Interviewer: The target is a ferrous iron transporter FeoA-like domain-containing protein, and the binder is an antibody Fv.

The target sequence is MKTLGDVAVGDSSVIVKLHGTGALRRHLMDMGLIKGTAFKVVKVAPLGDPVQITVRGYELSIRKEEAAIVEVE

The starting design is VH: QVQLVESGGGSVQPGRSLRLSCEASGFTFSGYAMHWVRQPPGKGLEWVSSIWVAFGRIAYADSVKGRFTISRDNARNSLYLQMNSLRLEDTAFYYCAKNKRPGSASDFDFDYWGQGTLVTVSS VL: QSVLTQPPSASGTPGQRVTISCSGSSSNIGDGFVYWYQQLPGTAPKLLIYRNNKRPSGVPDRFSGSRSGTSASLAISGLRSEDEADYYCAAEQGDSPYTLVFGTGTKVTVL

Here is the predicted structure of the unmutated complex.
């Protein structure tokens, strides 16, 4: 499974599926990370956490545990 | 070093208005969600309102909805709470607080707080 | 307005383990993230636990959080005199836009 955490800095992708349940999944949906959403990885901190992305004109800080449940193309 | 300093508290009669301010320093203010939490003297904490960065999200506690308005001025590193139609039960210390991480849309992890400003509503 | 139920007090001697319960409902603890805040006398609260069981940097690992069903718990192991404070749980409430509900608070006394 390719995840958001696997996308290289400067690359764009599209969300295929949001895994997980409960509050973690809902927080990701609230950030606009749903199926069909395009995003671009802007920066990744040295330990892979956080990942900075852009979605619909907003910059978001994505934690490693969040990135791991976001399946991408 | 992160600092949050509240001001604008005071004593007012019921039905009047006050505007609270929170001046922020030591972090990139515009990247972080900000919050108001209140505490009546000698009592527990009550969440009041939040303003997030992403998608212009704002939320209010039911007890203040329609009377209080949260806003921010990123150029001045300032958070505001406009409090209209004040009631006796609004008497409390009012704290501002910031989220732990930038860019959040729904987190309530307040890692830094101000020292509070007292609002007293009495006849 | 909703509130989470905590015992009003808890106590222990130095070195002991103290636990604080936090009771809610399916619309808050059962469905959202839980947070814990410490408030030392005369000071603003401090974040101890976020996302049910995670500690921010600088919070000792003797503080731990857990969530099960519609309840949450904070454990303080190796109790120290500086742990004497009020402790509040908080939980996300409802659906978008989510609100936050605090617990009633627990005063921890170190004997």
């Amino acid at each position: 499974m390719k995840t958001l955490g696997d996308v290289a800095v400067g690359d764009s992708s599209v969300i295929v599926k949001l895994h997980g349940t409960g509050a973690l999944r809902r927080h990701l949906m609230d950030m606009g990370l749903i199926k069909g959403t395009a995003f671009k990885v802007v920066k990744v901190a040295p330990l892979g956490d956080p990942v900075q992305i852009t979605v619909r004109g907003y910059e978001l800080s994505i934690r490693k545990e969040e990135a791991a449940i976001v399946e991408v193309e | 070093q992160v600092q949050l300093v509240e001001s604008g508290g005071g004593s007012v009669q019921p039905g009047r208005s006050l505007r609270l301010s929170c001046e922020a320093s030591g972090f990139t203010f515009s990247g972080y969600a900000m919050h108001w939490v209140r505490q009546p003297p000698g009592k527990g904490l009550e969440w009041v309102s939040s303003i997030w960065v992403a998608f212009g999200r704002i939320a209010y506690a039911d007890s203040v909805k329609g009377r209080f308005t949260i806003s921010r001025d990123n150029a001045r590193n300032s958070l505001y709470l406009q409090m209209n139609s004040l009631r006796l039960e609004d008497t409390a210390f009012y704290y501002c607080a910031k989220n732990k991480r930038p860019g959040s849309a729904s987190d309530f992890d307040f890692d830094y707080w101000g020292q509070g400003t007292l609002v007293t509503v009495s006849s | 307005q909703s509130v989470l139920t905590q015992p009003p007090s808890a106590s222990g001697t130095p070195g002991q383990r103290v636990t604080i319960s936090c009771s809610g409902s399916s619309s808050n603890i059962g469905d959202g993230f839980v947070y814990w805040y410490q408030q030392l006398p005369g000071t603003a609260p401090k974040l101890l636990i976020y996302r049910n069981n995670k500690r921010p940097s600088g919070v000792p690992d003797r503080f731990s959080g857990s969530r099960s069903g519609t309840s949450a718990s904070l454990a303080i192991s190796g109790l120290r005199s500086e742990d004497e404070a009020d402790y509040y749980c908080a939980a996300e409430q409802g659906d978008s836009p989510y609100t936050l509900v605090f617990g009633t608070g627990t005063k921890v006394t170190v004997l």

Where do they meet?

Designer: The site spans target helices bearing R26, H27, D30, M31, E65 and E66, a strand including Y58 to S61, and the loop residue R63. Numbering is sequential along each chain. All structures and binding effects here come from computation rather than measurement.

Interviewer: What happens with heavy F110L, light G32D and light Q93D, in CDR-H3, L1 and L3?

Designer: That candidate ranks lower than the start and has no reliable pose. Of the original residues, only light G32 even grazes the target, at A23 and R26, so the contacts leave the drop unexplained.

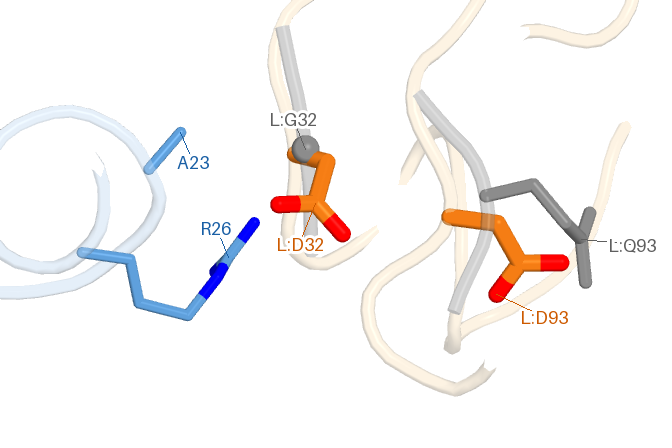
Light G32D and Q93D are overlaid on the earlier pose near target A23 and R26, with old side chains gray, new ones orange and target residues blue. The close-ups each come from a single predicted structure, whose polar contacts are dashed; some don't hold up in repeat predictions, and the text doesn't count them.

Interviewer: And heavy R101H in CDR-H3, with light R51I and K54N in CDR-L2?

Designer: It ranks far lower, and cannot be placed confidently. All three original residues form salt bridges with target E65 or E66, so removing them together probably leaves that acidic patch without partners.

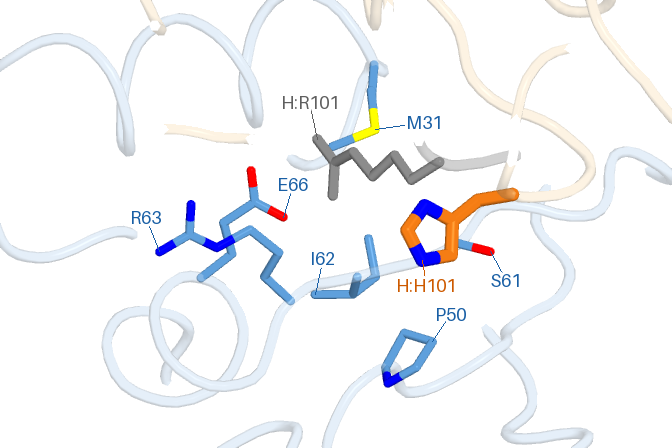
Heavy R101H appears with target S61, R63 and E66.

Interviewer: What about light G32M alone?

Designer: It ranks about level, so the start remains the running best. Methionine, like glycine, only brushes target A23 and R26. A new hydrogen bond from light S96 to target D30 brings no evident benefit.

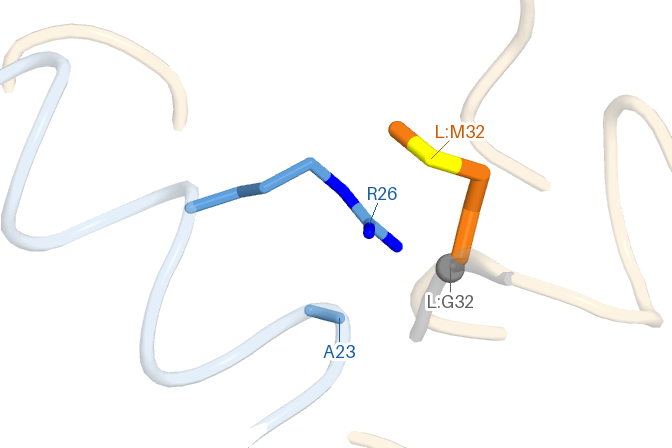
Light G32M appears with target A23 and R26.

Interviewer: How does light R51T fare?

Designer: It outperforms the start in silico and becomes the running best. Threonine gives up the salt bridges to target E65 and E66 and makes little contact itself. However, target R63 gains a salt bridge from heavy D107 and packing from light Y50. Removing a long, positive side chain may let that target arginine settle against the antibody.

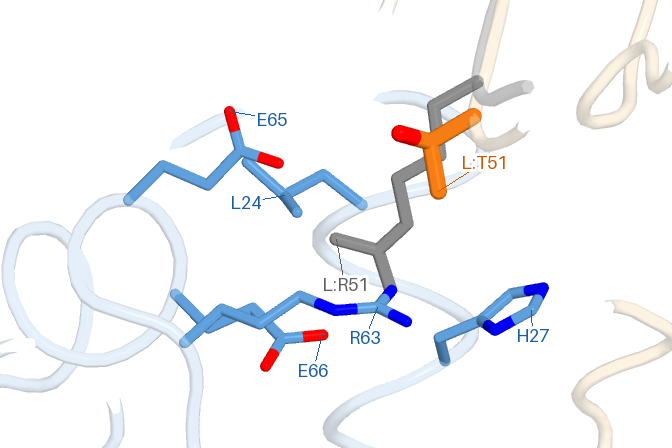
Light R51T is shown with target R63, E65 and E66.

Interviewer: What about heavy A54P in CDR-H2, heavy G103F in CDR-H3 and light P97S in CDR-L3?

Designer: This candidate ranks higher, and all three substitutions carry forward. Where alanine and glycine scarcely reach the target strand, proline packs against L60, while phenylalanine covers E59 and L60 and forms a backbone-to-backbone hydrogen bond with S61. Light position 97 has no lasting contact either way. Better coverage of the strand plausibly helps, though no substitution is isolated.

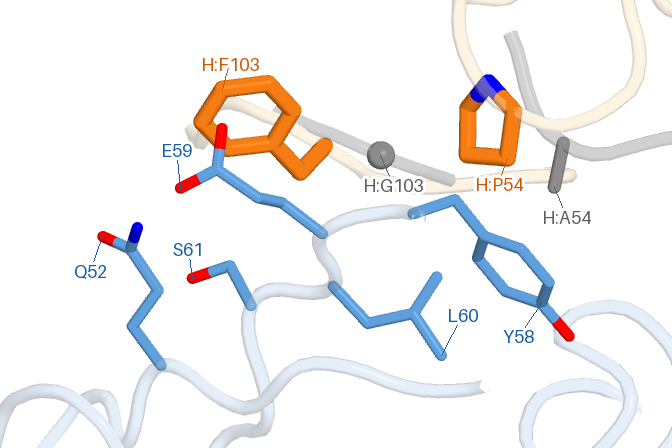
Heavy G103F and A54P appear with target Y58, E59, L60 and S61.

Interviewer: And heavy R101Y with light Q93L and G94S in CDR-L3?

Designer: Together they underperform the running best in silico. Tyrosine rests on target P50, surrendering arginine's salt bridge to E66, hydrogen bond to the S61 backbone and packing against R63. Light L93 only skims target R26, and light S94 keeps glycine's backbone hydrogen bond to it.

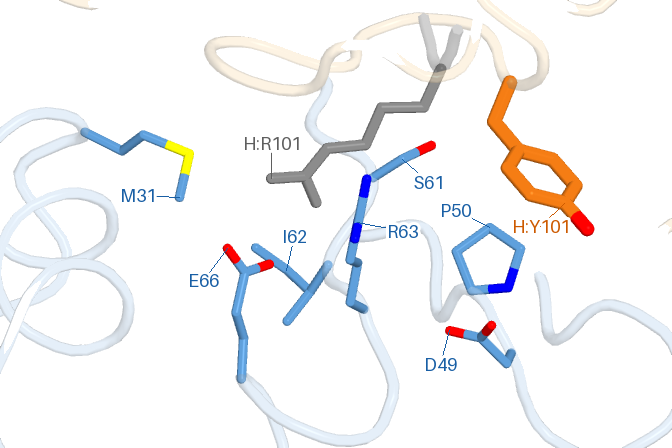
Heavy R101Y is shown with target P50, S61, R63 and E66.

Interviewer: What follows from heavy F55E, heavy D109P and light F33N, in CDR-H2, H3 and L1?

Designer: The candidate ranks far lower, with no dependable pose. In the running best, heavy F55 lies against target M31 and Y58, light F33 against target A23, L24 and H27, and heavy D109 pairs with target R63. Polar replacements probably suit those largely hydrophobic patches poorly, and proline cannot form a salt bridge.

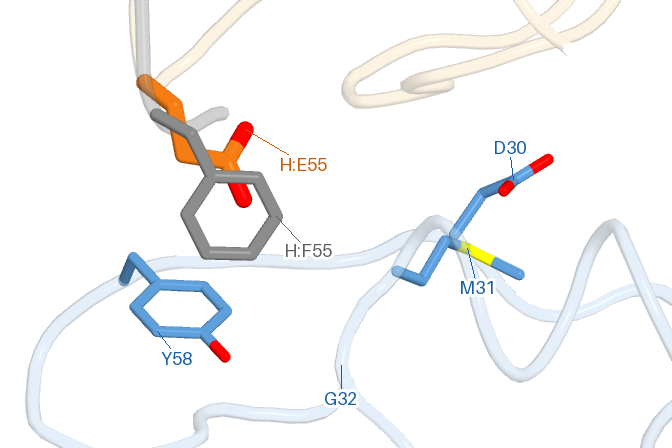
Heavy F55E is overlaid on the earlier pose near target M31 and Y58.

Interviewer: How about heavy F103Y and A105Y in CDR-H3, with light Y98R in CDR-L3?

Designer: They underperform by a wide margin in silico. Both new tyrosines keep the earlier contacts, and heavy Y103 adds a hydrogen bond to target E59. Light R98 trades tyrosine's hydrogen bond and packing at target D30 for a salt bridge, but sits near target R26. That repulsion, or heavy F55 leaving target M31, may outweigh the gains.

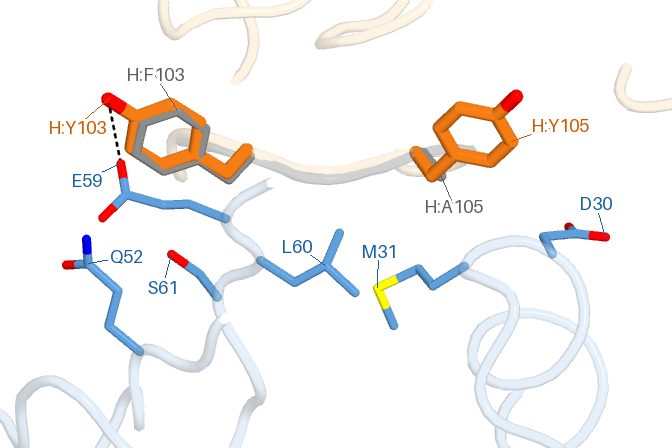
Heavy F103Y and A105Y appear with target D30, M31, E59 and L60.

Interviewer: And heavy P54A with light F33W and G94F?

Designer: That ranks far lower. Alanine loses proline's packing against target L60, tryptophan shifts from target A23 toward R63 and E66, and light F94 replaces a backbone hydrogen bond to target R26 with packing. Heavy A105 and S106 leave target D30 as heavy R57 engages it. The added bulk may disturb the fit.

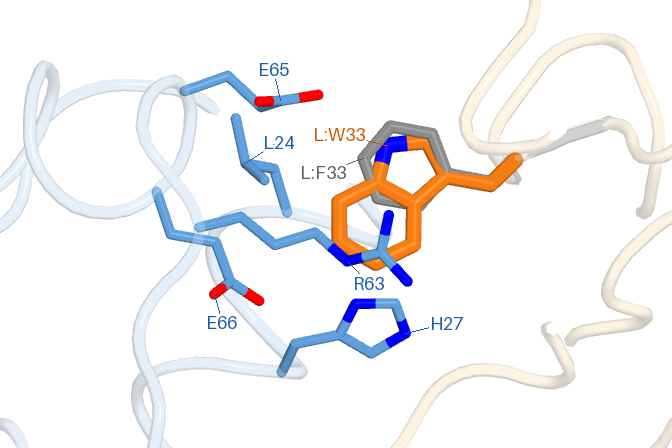
Light F33W appears with target L24, H27, R63 and E66, the old binder overlaid on the new pose.

Interviewer: What does heavy R101Y do by itself?

Designer: It ranks lower. Tyrosine again exchanges contacts with target S61, R63 and E66 for packing against P50, while heavy A105 and S106 release target D30. In this background, the ring apparently cannot repay those losses.

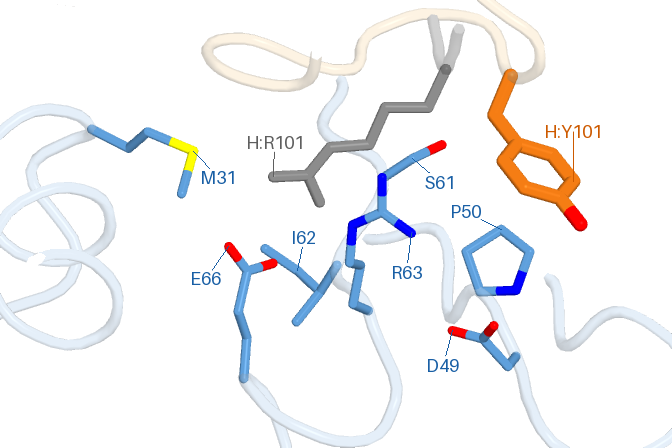
Heavy R101Y appears with target P50, S61, R63 and E66.

Interviewer: What about heavy P54L with light F33Y and Y98V?

Designer: This candidate underperforms in silico. Leucine keeps target L60 and adds M31, but tyrosine loses target L24, and valine loses both packing and a hydrogen bond at target D30. The light-chain losses are a plausible cause, although the effects cannot be separated.

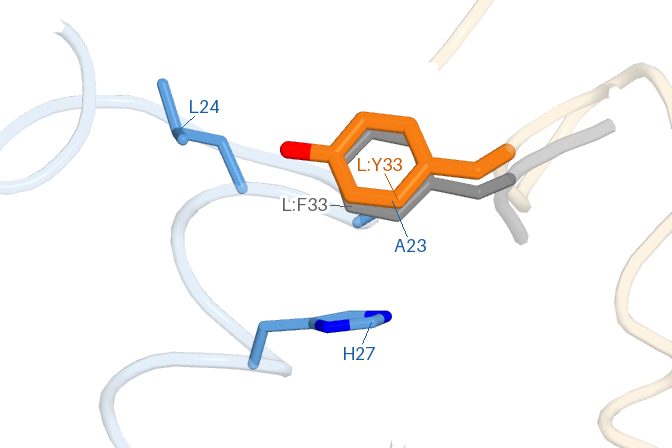
Light F33Y is shown with target A23, L24 and H27.

Interviewer: And heavy I58T, in CDR-H2?

Designer: It ranks lower. Neither residue holds a target contact, and heavy P54 even gains packing against target Y58, so the interface offers no explanation. Isoleucine might support the loop's shape.

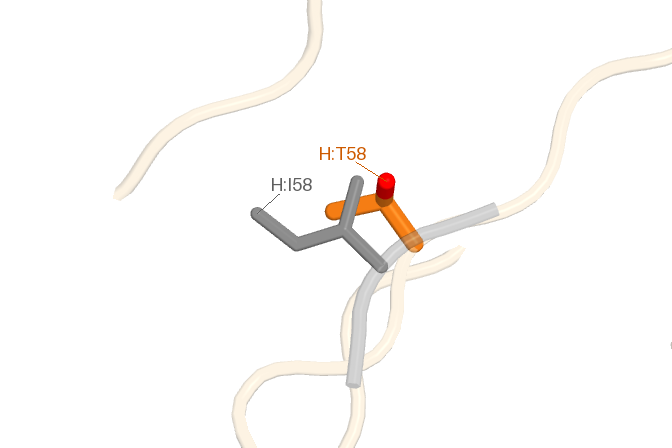
Heavy I58T is shown with no target residue near enough to draw.

Interviewer: How does heavy D107H, in CDR-H3, compare?

Designer: It ranks far lower. Aspartate hydrogen-bonds to target H27 and forms a salt bridge with R63, whereas histidine merely leans on H27. Heavy F103 also loses its backbone bond to target S61. As a lone substitution, this suggests that a negative charge beside target R63 matters.

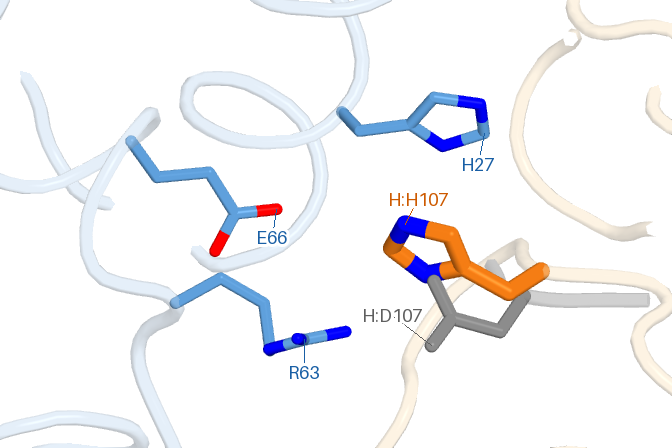
Heavy D107H appears with target H27, R63 and E66.

Interviewer: What about heavy F55L, heavy S106T and light E92Q, in CDR-H2, H3 and L3?

Designer: They underperform severely in silico, yielding no trustworthy pose. The original phenylalanine packs against target M31 and Y58, while the serine and glutamate hydrogen-bond to target D30 and H27 respectively. Even modest changes in shape and charge seem poorly tolerated in this combination.

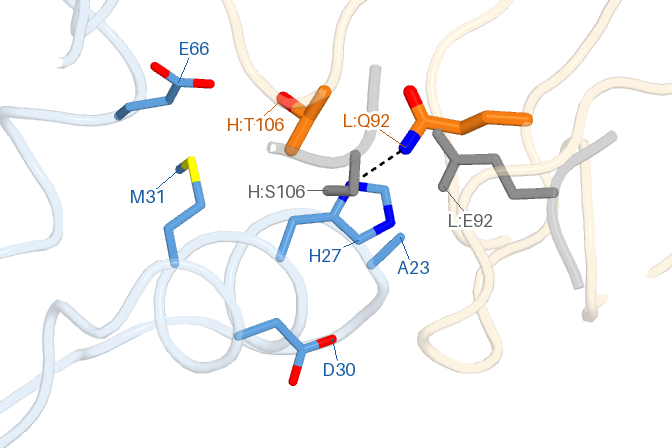
Heavy S106T and light E92Q appear with target H27 and D30.

Interviewer: And heavy R101Y with light N28I, in CDR-L1, and light Q93L?

Designer: This candidate ranks higher and becomes the running best. Tyrosine loses arginine's polar bonds but now packs against target R63 as well as P50. Heavy P54, F55 and R57 gain packing against target Y58, L60 and D30 respectively, while heavy A105 and S106 leave D30. Neither light position has a stable contact before or after. Since heavy R101Y ranks lower alone, and also with light Q93L and G94S, the light substitutions here may help indirectly by adjusting the loops. Light N28I is not isolated, however.

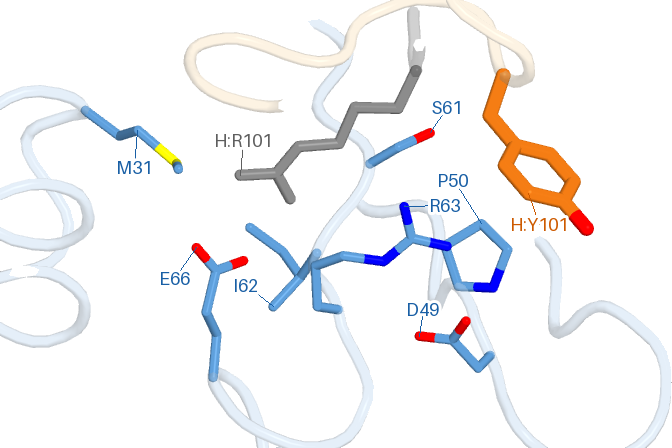
Heavy R101Y is shown with target P50, S61, R63 and E66.

Interviewer: What happens with heavy P54Y, Y101W and D107E?

Designer: They rank far lower. Tryptophan keeps the packing against target P50 and R63, and glutamate keeps the R63 salt bridge. Tyrosine gains target M31 and E59 but loses L60, as does heavy F55. Packing by heavy R57 and light T51 also disappears, suggesting that the larger side chains displace their neighbours.

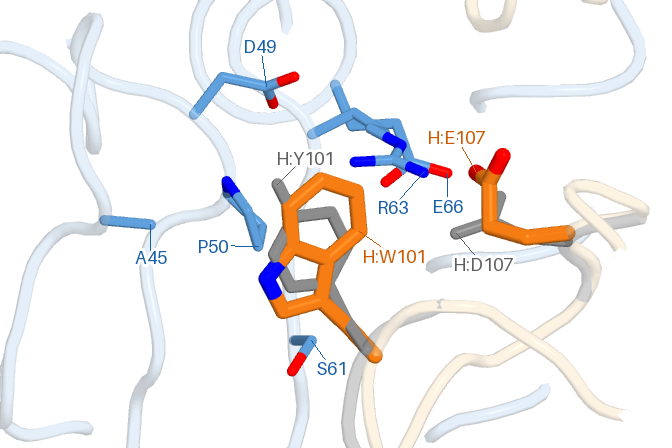
Heavy Y101W and D107E appear with target P50, R63 and E66.

Interviewer: And heavy Y101F and F103Y, with light D31V in CDR-L1?

Designer: The candidate underperforms in silico. Both aromatic replacements preserve their contacts, but valine loses aspartate's packing against target G22 and A23 and its hydrogen bond to the A23 backbone. Light Y50 also leaves target R63. Those losses may explain the drop.

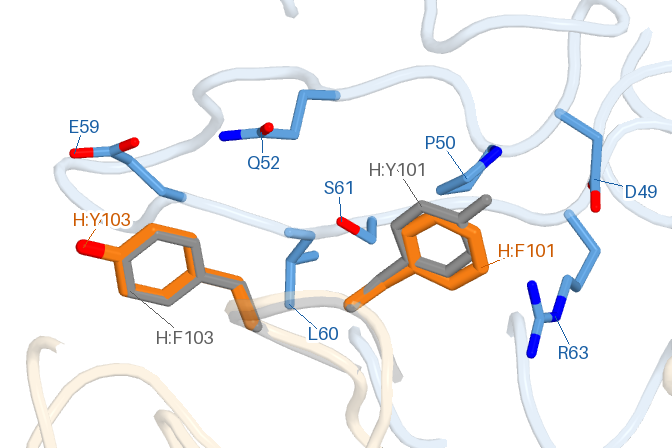
Heavy F103Y and Y101F appear with target P50, E59, L60 and R63.

Interviewer: How about light G32R, F33T and E92D?

Designer: That ranks far lower. None of the new residues keeps a stable contact. Gone are glycine's faint touch, phenylalanine's packing against target L24, R63 and E65, and glutamate's hydrogen bond to target H27. Threonine and aspartate are probably too short to reach.

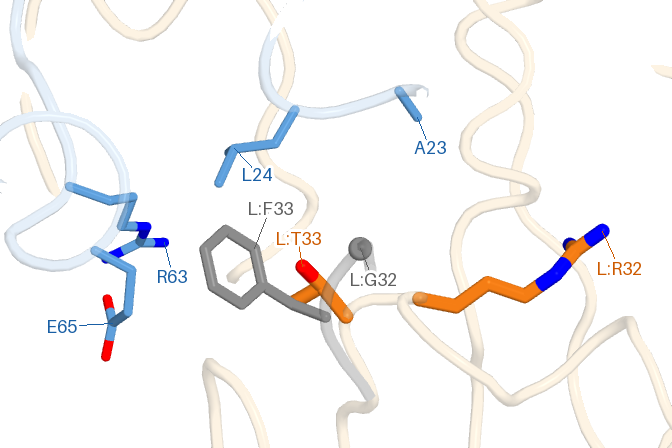
Light F33T and G32R appear with target A23, L24, R63 and E65.

Interviewer: Which design is best overall?

Designer: The one carrying heavy A54P, R101Y and G103F with light N28I, R51T, Q93L and P97S. It ranks far higher than the start, and its predicted interface is confident.

Its sequence is VH: QVQLVESGGGSVQPGRSLRLSCEASGFTFSGYAMHWVRQPPGKGLEWVSSIWVPFGRIAYADSVKGRFTISRDNARNSLYLQMNSLRLEDTAFYYCAKNKYPFSASDFDFDYWGQGTLVTVSS VL: QSVLTQPPSASGTPGQRVTISCSGSSSIIGDGFVYWYQQLPGTAPKLLIYTNNKRPSGVPDRFSGSRSGTSASLAISGLRSEDEADYYCAAELGDSSYTLVFGTGTKVTVL

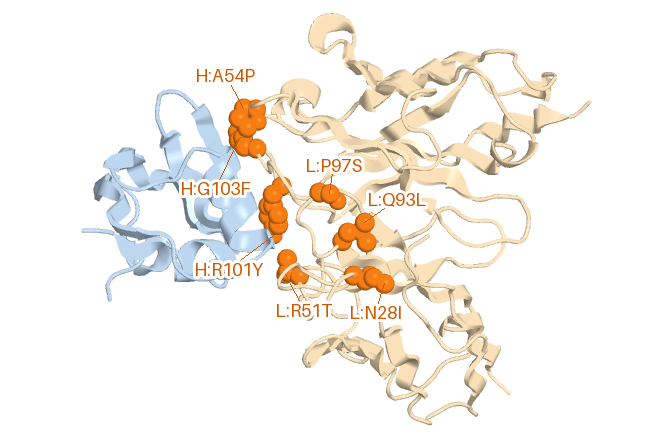
The final complex shows the target in pale blue, the binder in pale orange and side chains that differ from the start as orange spheres.

Interviewer: So what does this target want from a binder?

Designer: The predictions favor hydrophobic cover over target M31 and the strand around L60, from proline at heavy 54 and phenylalanines at heavy 55 and 103, with backbone hydrogen bonding to target S61. Around target R63, they favor aspartates at heavy 107 and 109 and a small, neutral threonine at light 51. Tyrosine at heavy 101 is favored only alongside light N28I and Q93L.

On the helical side, they favor light D31 bonding to target A23, light F33 packing against target L24, light E92 reaching target H27, and light Y98 and heavy R57 engaging target D30.

They disfavor losing the charge at heavy 107 or assuming that a noncontact residue such as heavy I58 is free to change. Combined substitutions, which are less conclusive, also argue against making the contact phenylalanines polar, removing all the positive partners of target E65 and E66 together, or enlarging several well-fitted side chains at once.